Design review of a minibinder for a Streptomyces tetratricopeptide repeat protein

The surface covered by the binder was a mostly helical face of a Streptomyces tetratricopeptide repeat protein, possibly a single domain of it. Aromatic side chains lay at one end, a leucine and a loop arginine at the other, and between them ran a stretch of glycine and alanine flanked by charged residues. The 79-residue, three-helix binder laid its first helix along this face.

Target sequence: MSTGHSPQGSRPEPTVAPQTPAPCTPADDTTAAQQEATKSELLRLYWFIHVRLRQNHSSEGDWERLGRMTGRGEAAIELGRLDAARTEFERLREMAQQWSDHPEYRQAVEGQA

Starting binder: MPFFDSEDDEEIVELKEVLFQMKILDLFRGDAEMYREIYERYVRKARRLLRRLEEYGDEERAEIVDSLERELRRIVRRR

All structures and binding outcomes described here were computed, and none was measured. Each mutant was made from, and compared with, the best design so far, called the template. Mutations always refer to the binder.

1. S67R raised predicted affinity. Ser67, in the binder's third helix, had made no lasting contact with the target, whereas arginine formed a salt bridge with target Glu78. The longer, positive side chain probably helped by reaching an acid that serine could not. This mutant became the template.

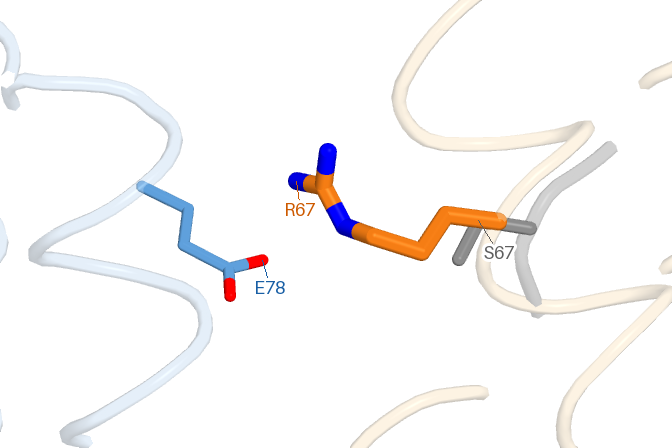
S67R beside target Glu78, with the old side chain in gray, the new one in orange and target residues in blue. The close-ups each come from a single predicted structure, whose polar contacts are dashed; the description keeps to bonds found in a majority of the models.

2. With E17D, the modelled interaction became much weaker. Glu17, in the first helix, had rested against target Arg68 and Arg72 and formed a salt bridge with the latter. The mutant could not be placed reliably on the target. Aspartate keeps the charge but is one methylene shorter, which suggested that reach mattered here as well as charge.

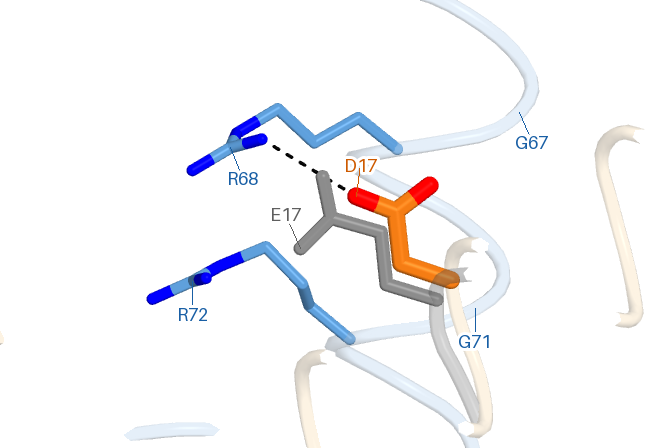
E17D with target Gly67, Arg68, Gly71 and Arg72.

3. Q21M came out behind in the prediction. The binder's Gln21 had lain against target Glu64 and Gly67 and hydrogen-bonded to the Glu64 backbone. Methionine touched the same residues but had no amide with which to make that bond, a possible reason for the decline.

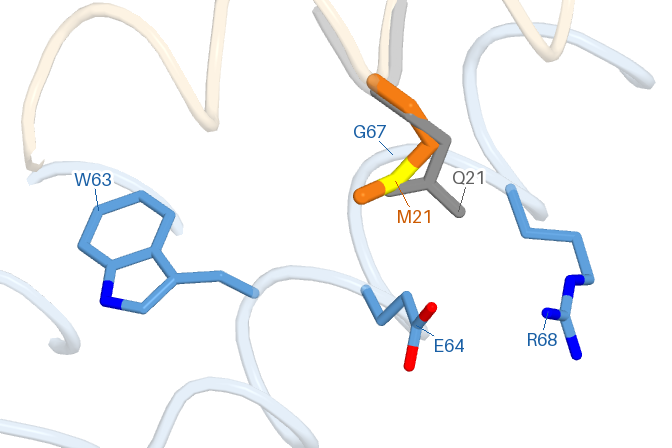
Q21M with target Trp63, Glu64, Gly67 and Arg68, the old binder laid onto the new pose.

4. Together, E17N, Q21L and L27M lowered predicted affinity sharply. No dependable binding arrangement emerged. Asparagine removed the charge that had paired with target Arg72, and leucine removed the amide that had bonded to the backbone of target Glu64. The binder's Leu27 had only grazed target His50 and Arg54. The lost polar contacts were plausible causes, but the three effects could not be separated.

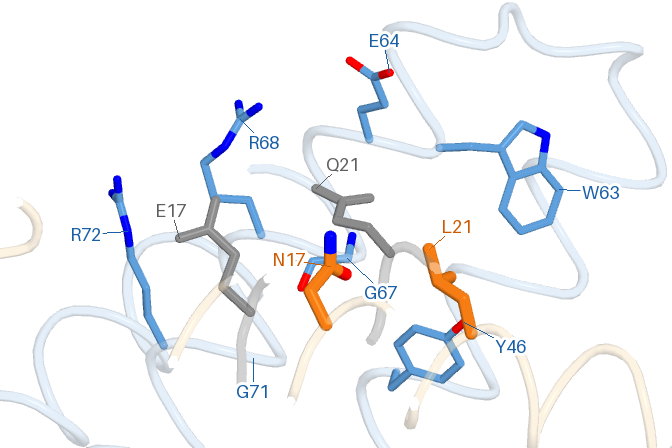
E17N and Q21L with target residues including Glu64, Gly67, Arg68 and Arg72.

5. K16R left the modelled interaction far weaker. Lys16, in the first helix, had stretched across target Gly71, Glu74 and Ala75, forming salt bridges with Glu74 and Glu78. Arginine preserved the charge, yet the mutant's position on the target became uncertain. Its broad guanidinium group may have been hard to accommodate where the two helices ran close together.

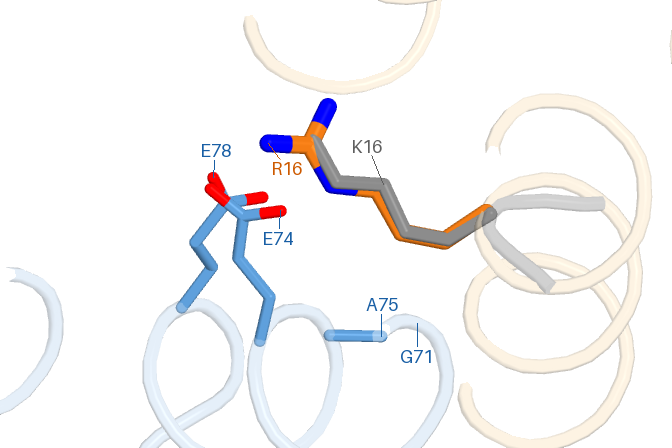
K16R with target Gly71, Glu74, Ala75 and Glu78, the mutant laid onto the earlier design's pose.

6. Predicted affinity was lower for F20L. The ring of the binder's Phe20 had sat against target Tyr46, Thr70 and Gly71, and with leucine the prediction settled on no trustworthy complex. A glycine leaves an open patch on a helix, which a flat ring probably covered better than a smaller, branched side chain.

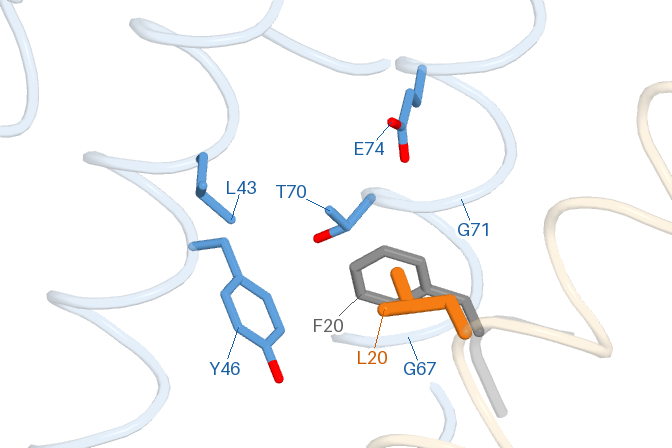
F20L with target Leu43, Tyr46, Gly67, Thr70, Gly71 and Glu74.

7. The mutant carrying E10M, V13L and L27A fell far behind in the prediction. In the binder's first helix, Val13 had fitted against target Arg72 and Ala75, while Glu10 only brushed Arg72 and Leu27 lay at the fringe of His50 and Arg54. The mutant had no reliable placement. Leucine may have crowded the space that valine filled, although this was not tested alone.

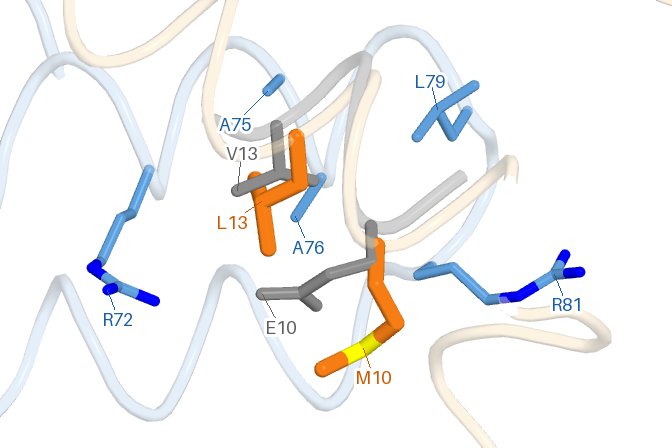
V13L and E10M with target Arg72, Ala75, Ala76, Leu79 and Arg81.

8. Combining E17W with R67N made predicted affinity much lower. The binder's Glu17 had paired with target Arg72, and its Arg67 with target Glu78. Neither neutral replacement could form a salt bridge, and tryptophan also added bulk beside the target's arginines. Either mutation could have contributed, and the complex was too uncertain to show new contacts.

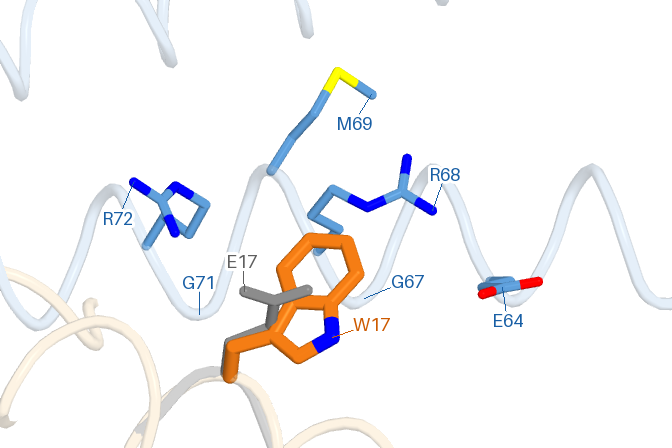
E17W with target residues including Arg68, Gly71 and Arg72, the mutant laid onto the earlier design's pose.

9. With K16S and F20W, the modelled interaction became much stronger. The binder's Trp20 kept the contacts of phenylalanine with target Tyr46, Thr70 and Gly71, extended to Leu43, Gly67 and Glu74, and hydrogen-bonded to Glu74. Ser16 gave up lysine's salt bridges but bonded to the backbone of target Gly71. Elsewhere, binder Leu27 settled against target His50, and binder Ile64 against target Glu78. The indole presumably covered the open patch more fully, and serine may have made room for it, though neither mutation was tried alone. Both entered the template.

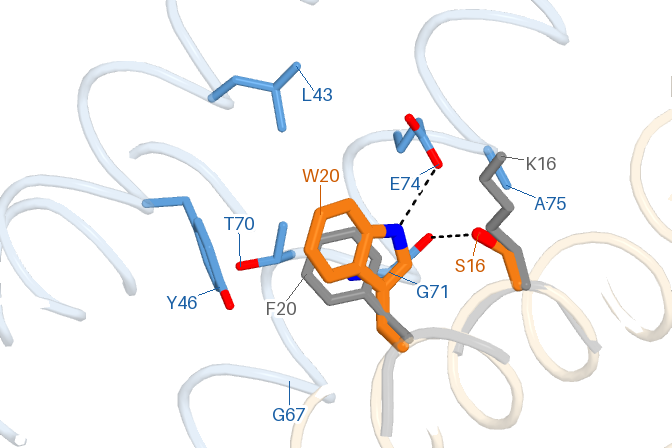
F20W and K16S with target residues including Leu43, Tyr46, Thr70, Gly71 and Glu74.

10. S16R with W20N came out far behind in the prediction. The binder lost both the serine that had bonded to target Gly71 and the indole that had spanned the surface from target Leu43 to Glu74, and it could no longer be positioned with confidence. Arginine had already fared poorly at position 16, and asparagine offered little nonpolar surface, so both may have hurt.

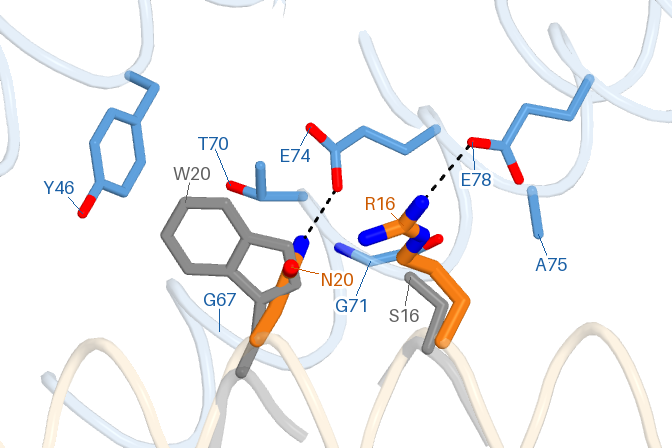
W20N and S16R with target residues including Tyr46, Thr70, Gly71, Glu74 and Glu78.

11. Q21N, I38L and I64L together left predicted affinity about the same. The binder's Asn21 still touched target Glu64 and Gly67 but lost the backbone hydrogen bond. Leu38, in the second helix, newly skimmed target Glu60, and Leu64, in the third, met target Glu78 and Leu79 as isoleucine had. Binder Ser16 also drew against target Gly71. The bond at position 21 was apparently dispensable or offset here, so its loss may not fully explain the methionine result. The template was retained.

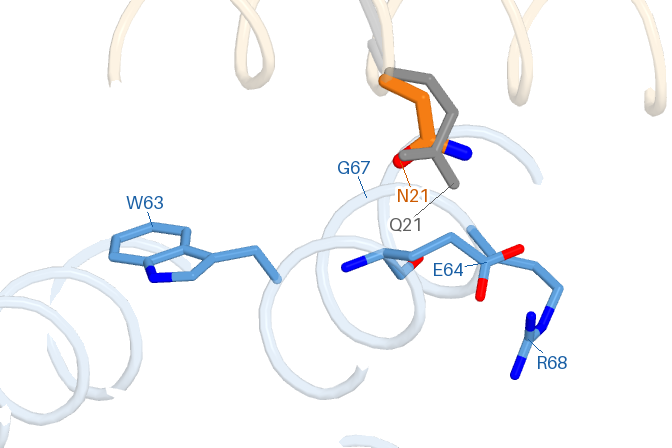
Q21N with target Trp63, Glu64, Gly67 and Arg68.

12. Predicted affinity was higher with L27S. Leu27, near the end of the binder's first helix, had leaned on target His50 and Trp63. Serine instead hydrogen-bonded to target Arg54 through both its backbone and its side chain. Binder Ile24 gained contact with target Leu66, and Ser16 nestled against target Gly71, while binder Glu10 lost a salt bridge with target Arg72. A small polar residue seemed to suit this edge of the site, and the mutation was carried forward.

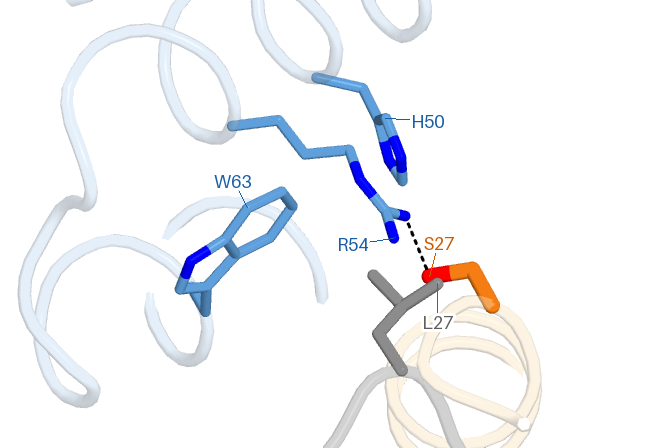
L27S with target His50, Arg54 and Trp63.

13. F3W and W20E weakened the modelled interaction. Position 3, in the binder's N-terminal loop, made no persistent target contact with either ring. Glu20 still met target Gly67, Thr70 and Gly71, but it lost Leu43 and Tyr46 and put a negative charge near Glu74, where tryptophan had made a hydrogen bond. Binder Ser16 also sat less closely against target Gly71. The contacts pointed to W20E as the likelier cause.

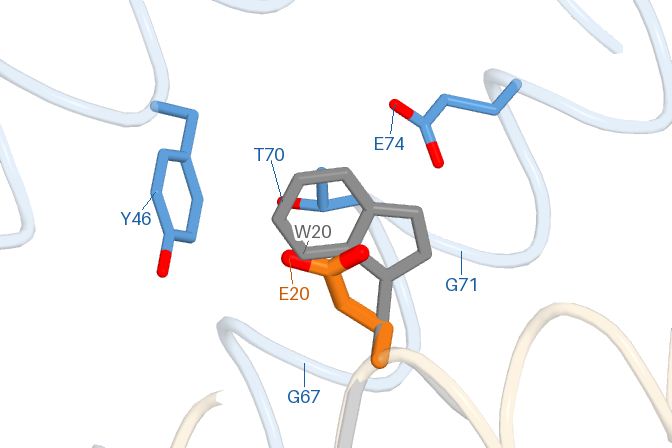
W20E with target Tyr46, Gly67, Thr70, Gly71 and Glu74, the old binder laid onto the new pose.

14. The combination of D9E, R29G and R61L came out ahead in the prediction. In the first helix, Glu9 kept aspartate's contact with target Leu79 and added a salt bridge with target Arg81, which Asp9 had made in the starting design but not in the template. In the third helix, Leu61 touched target Leu79 more lightly than arginine had. Loop position 29 stayed clear of the target.

The binder's N-terminal loop also engaged, with Phe4 against target Ala76 and Leu79, and Asp5 paired with target Arg81. Binder Glu17 no longer sat near the like-charged target Glu64, and Ser27 lost its side-chain bond to target Arg54. A longer acid and less positive charge near Arg81 may have helped, but no mutation could be credited individually. All three joined the template.

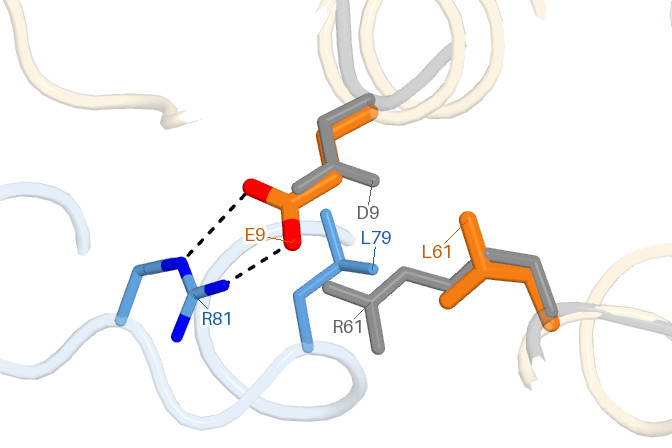
D9E and R61L with target Leu79 and Arg81.

15. M34K made no appreciable difference to predicted affinity. Neither methionine nor lysine at this position in the binder's second helix held a contact with the target, so the added charge presumably had no partner there. The template stayed as it was.

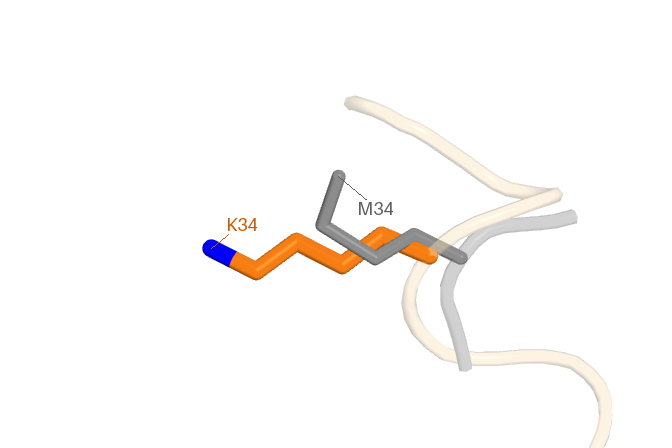
M34K, with no target residue close enough to be drawn.

16. S6P came out level in the prediction. Neither residue at this loop position touched the target steadily, but the binder shifted. The backbone of its Pro2 gained a hydrogen bond to target Arg81, while Phe4 left target Ala76 and Ala84 and Asp5 lost its salt bridge with Arg81. Proline restricts the backbone and may have traded one loop arrangement for a comparable one. It was not kept.

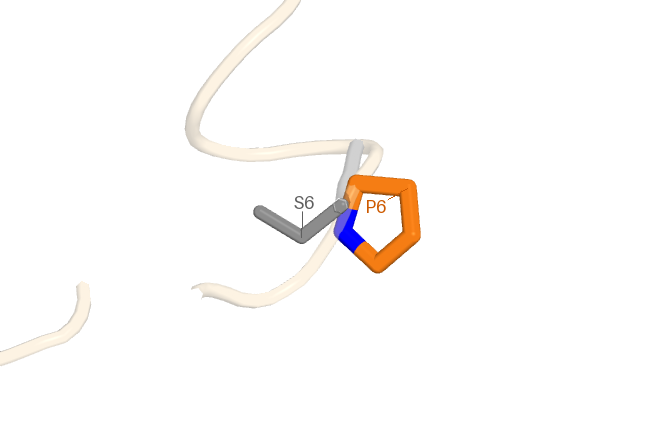
S6P, with no target residue near enough to appear.

17. The modelled interaction was far weaker with S16D, E17R and R67Y, and no credible complex was obtained. Aspartate replaced the serine bonded to target Gly71, bringing an acid near target Glu74. Arginine replaced the glutamate that had lain against target Arg68 and Arg72. Tyrosine removed the salt bridges from binder Arg67 to target Glu74 and Glu78, along with a like-charge approach to target Lys39. Repulsion and lost charge pairing were likely causes, in unknown proportions.

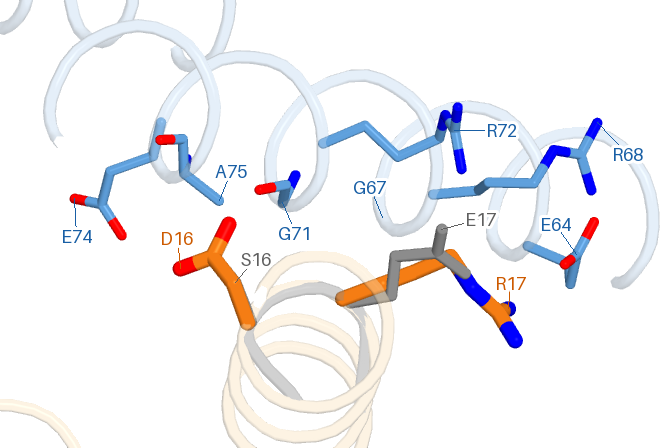
E17R and S16D with target residues including Arg68, Gly71, Arg72 and Glu74, the mutant laid onto the earlier design's pose.

18. Predicted affinity was essentially unchanged by G30D. This position, in the loop after the binder's first helix, had no regular target contact before or after. The loop appeared to tolerate an acid without gaining from it, and the template kept glycine.

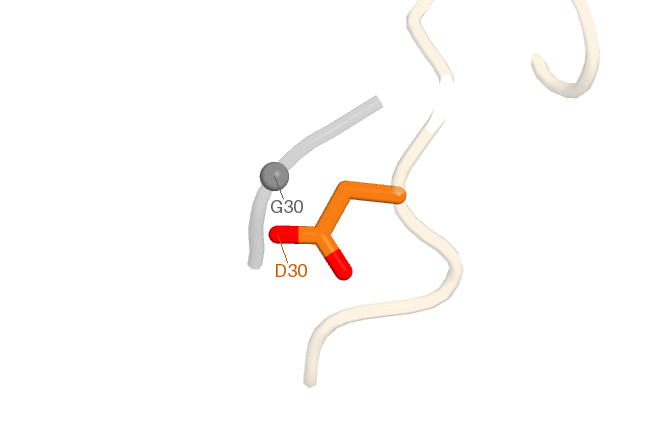
G30D, with no target residue within drawing distance.

19. F28L left the modelled interaction about as strong as before. Phe28, at the end of the binder's first helix, had rested on target Trp63. Leucine kept that contact and also reached target Arg54, while binder Glu71 no longer lay near the like-charged target Glu74. A nonpolar side chain seemed sufficient here, with or without a ring. The mutation was not adopted.

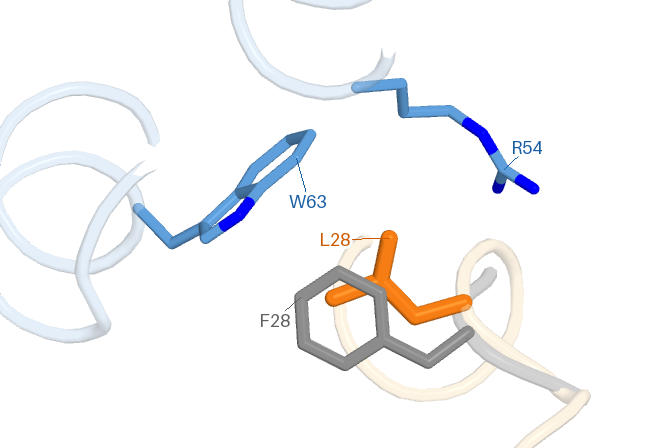
F28L with target Arg54 and Trp63.

The best design overall was mutant 14, which carried D9E, K16S, F20W, L27S, R29G, R61L and S67R. Its predicted affinity was far higher than that of the starting binder, and its interface was modelled with confidence.

Final binder: MPFFDSEDEEEIVELSEVLWQMKILDSFGGDAEMYREIYERYVRKARRLLRRLEEYGDEELAEIVDRLERELRRIVRRR

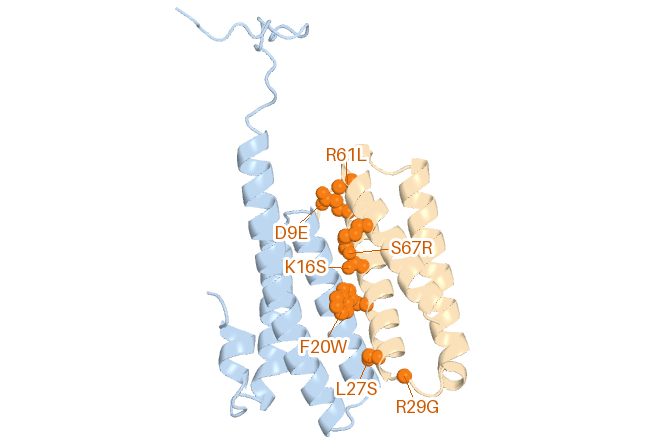
The whole final complex, with the target in pale blue, the binder in pale orange and the side chains that differ from the start as orange spheres.

At the centre of this target's site, the predictions favored a large aromatic residue paired with a small polar one. Binder Trp20 covered the patch around target Gly67 and Gly71 and bonded to Glu74, while binder Ser16 met the Gly71 backbone. Charged partners were favored on either side: binder Glu17 for target Arg72, and binder Arg67 for target Glu74 and Glu78.

Toward the aromatic end, the predictions favored glutamine over methionine at binder position 21, serine at 27 beside target Arg54, and nonpolar residues at 24 and 28 against target Trp63. At the other end, the best model placed binder Val13 against target Ala75, gathered binder Phe4, Ile12 and Ile64 around target Leu79, and offered binder Asp5 and Glu9 to target Arg81.

The predictions argued against arginine at binder position 16, a smaller or acidic residue at 20, and replacing Glu17, even with aspartate. Keeping charge or hydrophobicity was not enough at these central positions, where length and shape also appeared to matter. The changes tried at positions 6, 30 and 34, off the contact surface, offered no predicted gain.